# Reading a nanobody interface on TsaE

The surface this nanobody covers has two kinds of terrain: helical segments, where acidic side chains lie beside a leucine and a tyrosine, and neighbouring loops, which offer charged groups and exposed backbone. It belongs to the tRNA threonylcarbamoyladenosine biosynthesis protein TsaE from Campylobacterota.

Target sequence, possibly a single domain of the protein: MCKEFLLGEDEIEVIISYLKELLENRDCIVILRGDLASGKTTLVKHFVKAIGLDDVVNSPTFSLQVVYGNEIFHYDLYNKTLEEFISLGMLEEFEKSGIHFVEWGSGKLENILNDYGFDVIVLDILKKDDKRLYKIDA

Starting nanobody (VHH), 118 residues: EVQLVESGGGVVQPGRSLRLSCAASGFLLRRYFSHWVRQAPGKGLEWIGNIRPLGGTDYNPSLKSLVTISRDDSTNTLYLQMNSLRAEDTAIYYCARYDPRRRLFDYWGKGTLVTVSS

The two are predicted to dock like this:
């Protein structure tokens, strides 16, 4: 099921409220796609805050993973090939209970995760003039 | 249709080993968390362990040295190896499928009885 939100910068809480409801009581992997500065990390930041966590959210661009509140796992594959990510044992991290946000997750990663039965959602963020289009394929 | 069928139970002498099987149909074991659980007569359910989609295992700490869980993806069969069996291992043994989307066990086998007796 695909859902779209065309939102201004001041309307991000609309998508965050939707995600909170969608992801409630669920182990899930959310693959975030979009160009640099499209708002992927900002979305994670607002989500972490919305569920009551005080953690400082930054993209783990040079690290493999950051964990917030033992329940939100945050990954950035911008500087890693999929092969490098896998060779470091990171696929097994997705088996941990919680919500996993993966910035720059490829279609190849998506296919691997689906083959192993993981619950995967793809969220695309596209700039549209002064707004952003959020496309969720759940 | 999703089914889990346990087999390999029976009467076994103390100190012996036994391997139980759980044949799965209607889904691929590698796409779920697969668990073994047992129930001794007159007692509640006791979790034995699981095998994760990527093949790692987790065990009840009290049973960790006595049991091994494995999975054969070519036959879609889950196994429980039990060693050094004792009278207290007498129980009905179940395999169960965990659905992470719902955070619950959604399918169970009917169980196979293991009796450890002289």

Numbering runs sequentially along each chain and follows no antibody scheme. All structures here are predicted, and each verdict on binding is computed from them, not measured.

In the starting model, the binder's Phe33 in CDR1 and Arg52, Pro53 and Leu54 in CDR2 gather around Glu95 on a target helix. Arg31 in CDR1 reaches target Asn114, Tyr116 and Gly117, while CDR3 meets the target loops at Asn25, Arg26, Asp27 and Asp119. Every mutation is in the binder, and each variant is built on and compared with the incumbent, the best design so far.

## Pro53Leu and Pro100Glu

Is the variant with Pro53Leu and Pro100Glu a poorer binder than the incumbent? Yes, it is predicted to be far poorer. In the starting design, Pro53 rests against target Glu95 and Pro100, in CDR3, against target Asp27. The variant cannot be placed reliably on the target. A glutamate beside Asp27 could cause repulsion, but this pair does not separate the effects of its mutations.

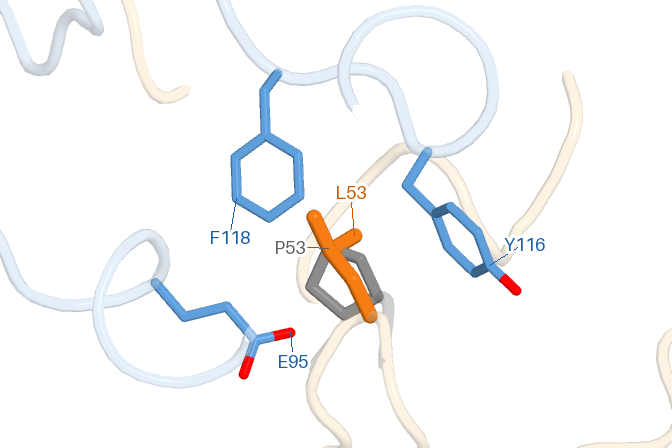
Pro53Leu laid onto the incumbent's pose near target Glu95, Tyr116 and Phe118, with the old side chain gray, the new one orange and target residues blue. These views use one predicted model apiece and draw its polar contacts as dashes; the text follows the consensus of the predictions, so the two can differ.

## Tyr98Phe

What does Tyr98Phe do to the strength of the complex? It greatly weakens it in the prediction. Tyr98 in CDR3 has no consistent target contact in the starting model, yet removing just its hydroxyl leaves the binding orientation uncertain. The starting contacts do not explain this loss.

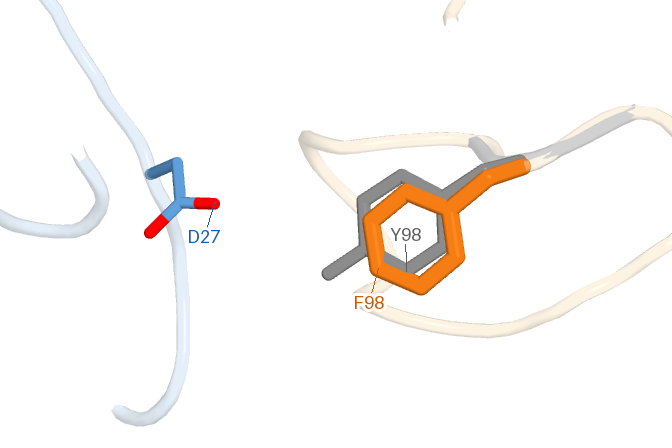
Tyr98Phe laid onto the incumbent's pose, with target Asp27.

## Arg30Thr and Pro53Thr

Do Arg30Thr and Pro53Thr favour or disfavour binding? Together they strongly disfavour predicted binding. Arg30 in CDR1 only grazes target Asp115 and Tyr116, while Pro53 lies against target Glu95. With threonine at both positions, no dependable model of the complex emerges, and neither mutation can be blamed alone. The starting design remains the incumbent.

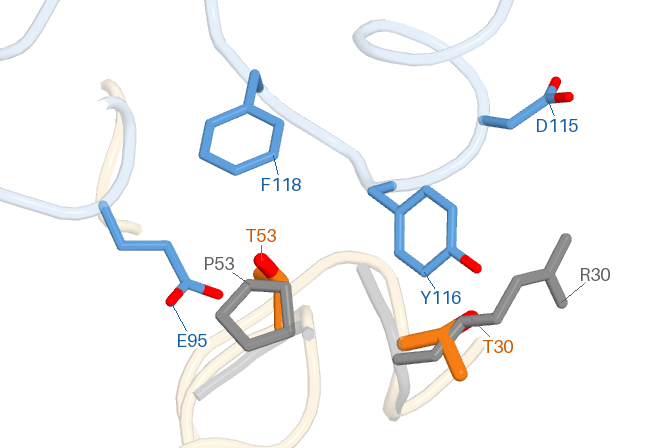
Arg30Thr and Pro53Thr laid onto the incumbent's pose, with target Glu95, Asp115, Tyr116 and Phe118.

## Pro53Leu and Arg101Lys

Do Pro53Leu and Arg101Lys make a poorer binder than the incumbent? No, they make a better predicted binder, and both are carried forward. Where proline simply touched target Glu95, Leu53 hydrogen-bonds to it through the backbone and also packs against target Phe118. Unlike proline, leucine has a backbone NH to donate. In CDR3, Lys101 still touches target Asp119, but loses the arginine's salt bridge and lies near the like charge of target Arg26.

Elsewhere, binder Tyr98 gains a hydrogen bond to target Asp27, the backbone of binder Arg102 gains one to target Asn25, and binder Arg31 stops packing against target Tyr116. Neither mutation is isolated, though leucine's presence here casts more suspicion on Pro100Glu in the earlier pair.

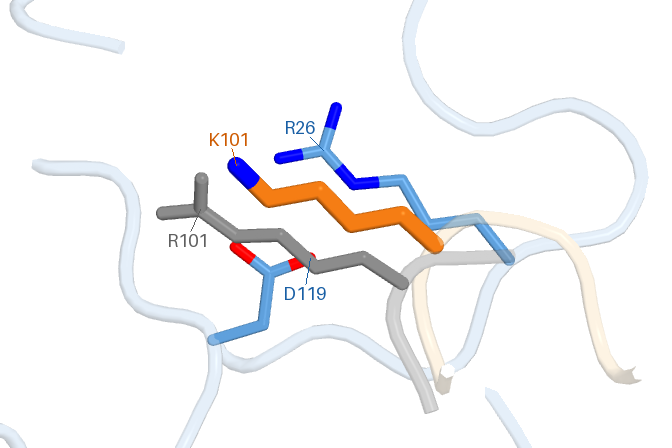
Arg101Lys with target Arg26 and Asp119.

## Arg102Ser

How does Arg102Ser affect the strength of the complex? It weakens the modelled complex. The backbone of Arg102 in CDR3 hydrogen-bonds to target Asn25, whereas serine hardly reaches that residue. Serine has the same backbone atoms, so the side chain may influence how this part of the loop sits.

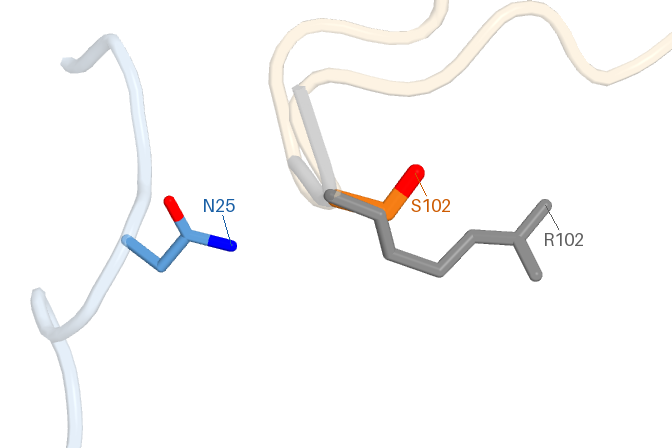
Arg102Ser with target Asn25.

## Arg31Asn and Arg102Asn

Do Arg31Asn and Arg102Asn favour or disfavour binding? They are predicted to disfavour it. In the incumbent, Arg31 hydrogen-bonds to the target backbone at Asn114 and Asp115 and lies against Gly117. Asn31 keeps the Asp115 and Gly117 contacts but loses Asn114, while Asn102 preserves the backbone bond to target Asn25. Each mutation removes a positive charge near a largely acidic surface, which may contribute.

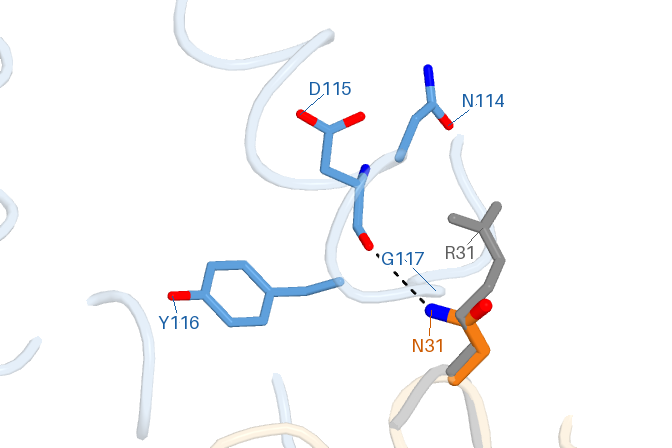
Arg31Asn with target Asn114, Asp115, Tyr116 and Gly117.

## Arg103Asn

Is the Arg103Asn variant a poorer binder than the incumbent? Yes, its predicted binding is far poorer. Arg103 in CDR3 lies along target Asn25, Arg26 and Asp27, hydrogen-bonding to the backbone of Arg26 and forming a salt bridge with Asp27. Short, neutral asparagine probably cannot supply that combination, and the variant finds no trustworthy placement.

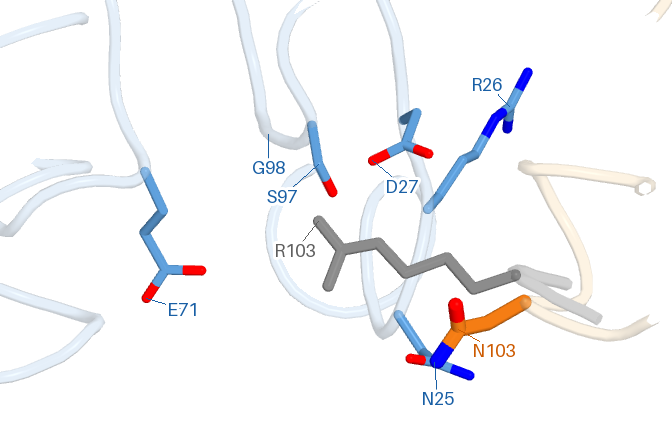
Arg103Asn laid onto the incumbent's pose, with target residues including Asn25, Arg26 and Asp27.

## Arg31Lys

What does Arg31Lys do to the strength of the complex? It is predicted to strengthen it, and this variant becomes the incumbent. Lysine keeps the positive charge and the packing against target Gly117, but gives up arginine's hydrogen bonds to the target backbone at Asn114 and Asp115. The contacts do not account for the gain, a reminder that hydrogen bonds alone cannot rank designs.

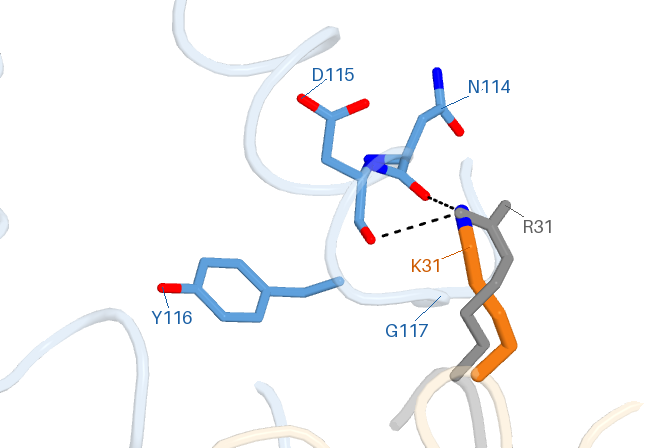
Arg31Lys with target Asn114, Asp115, Tyr116 and Gly117.

## Arg103Lys

Does Arg103Lys favour or disfavour binding? It strongly disfavours computed binding. The charge is retained, yet the variant has no convincing docked arrangement. Arginine's flat guanidinium group can donate hydrogen bonds in several directions, which may let it engage target Asp27 and the Arg26 backbone together in a way lysine cannot.

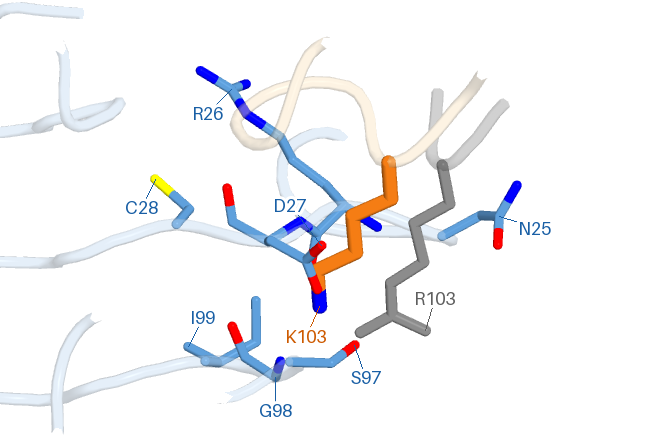
Arg103Lys laid onto the incumbent's pose, with target residues including Asn25, Arg26, Asp27 and Ser97.

## Lys31Asn

Does Lys31Asn give a poorer binder than the incumbent? Yes, a far poorer one in the prediction. Like lysine, asparagine rests on target Gly117, and it even adds a hydrogen bond to the backbone of target Asp115. The contacts leave the loss unexplained, but the results at position 31 together suggest that a long, positive side chain matters more than that bond.

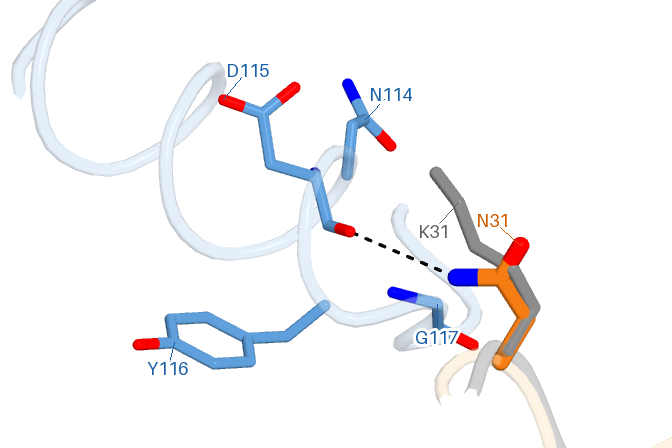
Lys31Asn with target Asn114, Asp115, Tyr116 and Gly117.

## Arg30Tyr

What does Arg30Tyr do to the strength of the complex? It lowers the predicted strength. In the current incumbent, Arg30 hydrogen-bonds to the backbone of target Asp115, whereas tyrosine only brushes target Asp115 and Tyr116. The ring apparently gains too little packing to repay the lost bond and charge.

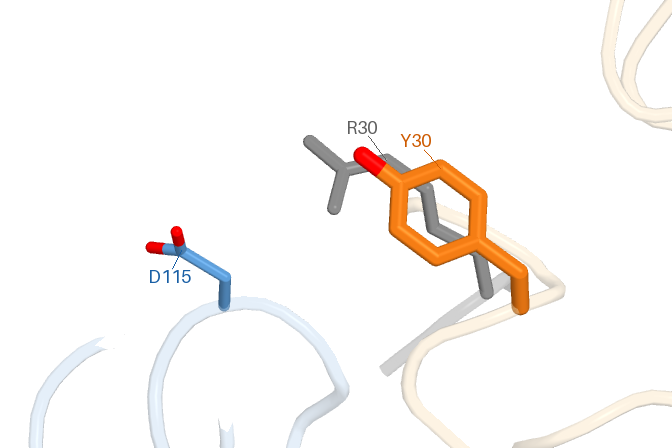
Arg30Tyr with target Asp115.

## Ser34Met

Does Ser34Met favour or disfavour binding? It favours predicted binding and is carried forward. Neither serine nor methionine at this CDR1 position makes a lasting target contact, but binder Lys101 gains a salt bridge with target Asp119. This position usually faces the core of a nanobody, so methionine may improve the packing that supports the binding loops.

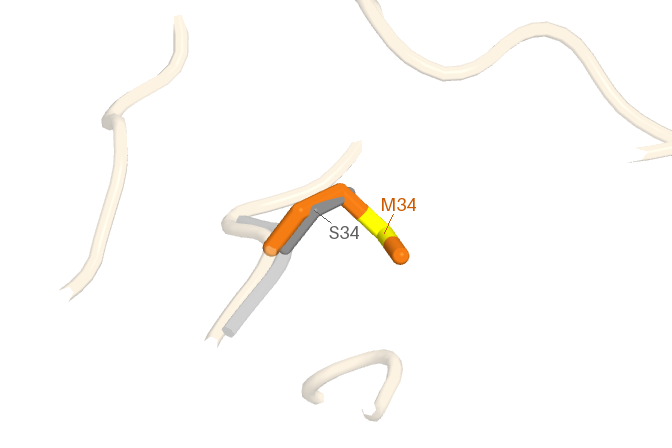
Ser34Met, with no target residue close enough to be drawn.

## Tyr98Pro

Is the Tyr98Pro variant a poorer binder than the incumbent? Yes, it is expected to be far poorer. Tyr98 now hydrogen-bonds to target Asp27, and with proline the binder's position becomes uncertain. Proline may distort the base of CDR3, but phenylalanine also fares badly here, so the missing hydroxyl is a plausible common cause.

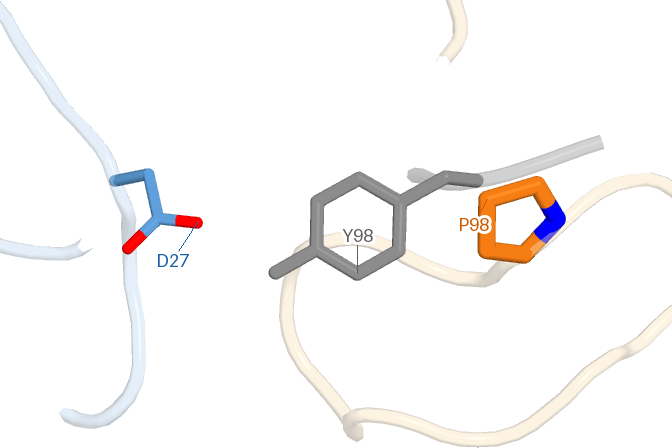
Tyr98Pro with target Asp27.

## Asp99Asn

What does Asp99Asn do to the strength of the complex? Nothing notable is predicted, and the incumbent stays. Neither side chain at this CDR3 position engages the target consistently. The negative charge seems dispensable, at least when the replacement has a similar size and shape.

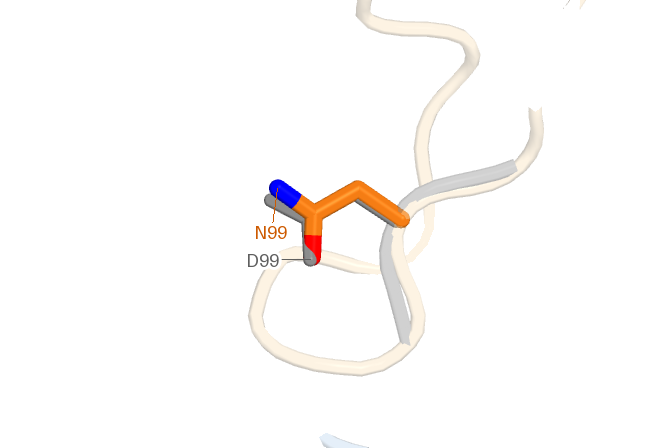
Asp99Asn, with no target residue near enough to be shown.

## Pro100Leu

Does Pro100Leu favour or disfavour binding? It strongly disfavours binding in the model. Leucine keeps proline's backbone-to-backbone hydrogen bond with target Asp27 and adds packing against it. However, binder Tyr98 loses its bond to Asp27, and binder Lys101 loses its salt bridge with target Asp119. Proline's rigid ring may hold CDR3 in a shape that serves these neighbours.

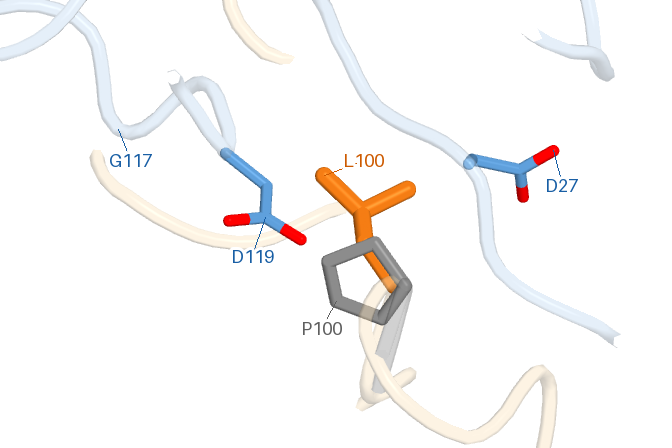
Pro100Leu with target Asp27, Gly117 and Asp119.

## Arg103Ser

Is the Arg103Ser variant a poorer binder than the incumbent? Yes, by a large predicted margin. Serine hydrogen-bonds to the backbone of target Asn25, but arginine's packing along that loop, its bond to Arg26 and its salt bridge with Asp27 all disappear. Binder Arg102 also loses its backbone bond to Asn25, suggesting that Arg103 helps position its neighbour.

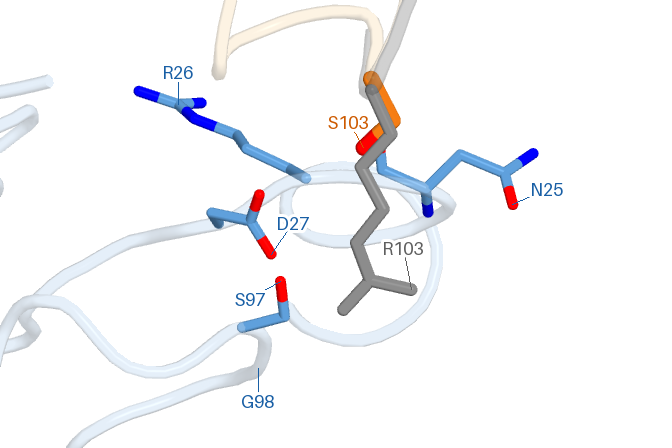
Arg103Ser with target Asn25, Arg26, Asp27, Ser97 and Gly98.

## Arg31Lys, Ser34Met, Pro53Leu and Arg101Lys together

The best design of the series carries these four mutations and is predicted to bind far better than the starting nanobody, with a confidently modelled interface.

Final sequence: EVQLVESGGGVVQPGRSLRLSCAASGFLLRKYFMHWVRQAPGKGLEWIGNIRLLGGTDYNPSLKSLVTISRDDSTNTLYLQMNSLRAEDTAIYYCARYDPKRRLFDYWGKGTLVTVSS

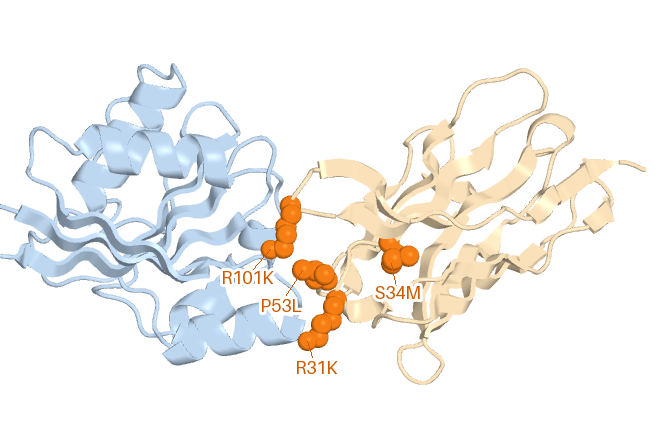
The whole final complex, with the target pale blue, the binder pale orange and the side chains that differ from the start as orange spheres.

## What TsaE wants from a binder

At the target loop from Asn25 to Asp27, the predictions favour a precisely arranged CDR3. Binder Arg103 supplies reach, charge and hydrogen bonding, Tyr98 offers a hydroxyl, and Pro100 probably sets the loop's shape. Arginine is preferred to serine at position 102, and a positive side chain at 101 pairs with target Asp119.

Around target Glu95, the favoured design has aromatic packing from Phe33, a salt bridge from Arg52 and backbone hydrogen bonds from Leu53 and Leu54. These leucines also cover target Leu91, Tyr116 and Phe118. Positions 33, 52 and 54 are never varied, so their roles rest on modelled contacts alone. In CDR1, the predictions favour long, positive side chains, Arg30 and Lys31, beside target Asp115 and Gly117, with Met34 away from the interface.

The predictions argue against replacing binder Tyr98, Pro100 or Arg103, even with a close relative such as phenylalanine at 98 or lysine at 103. They also discourage trading the positive residues at 30, 31 and 102 for the neutral ones tried, or gaining a local contact at the expense of bonds elsewhere in CDR3.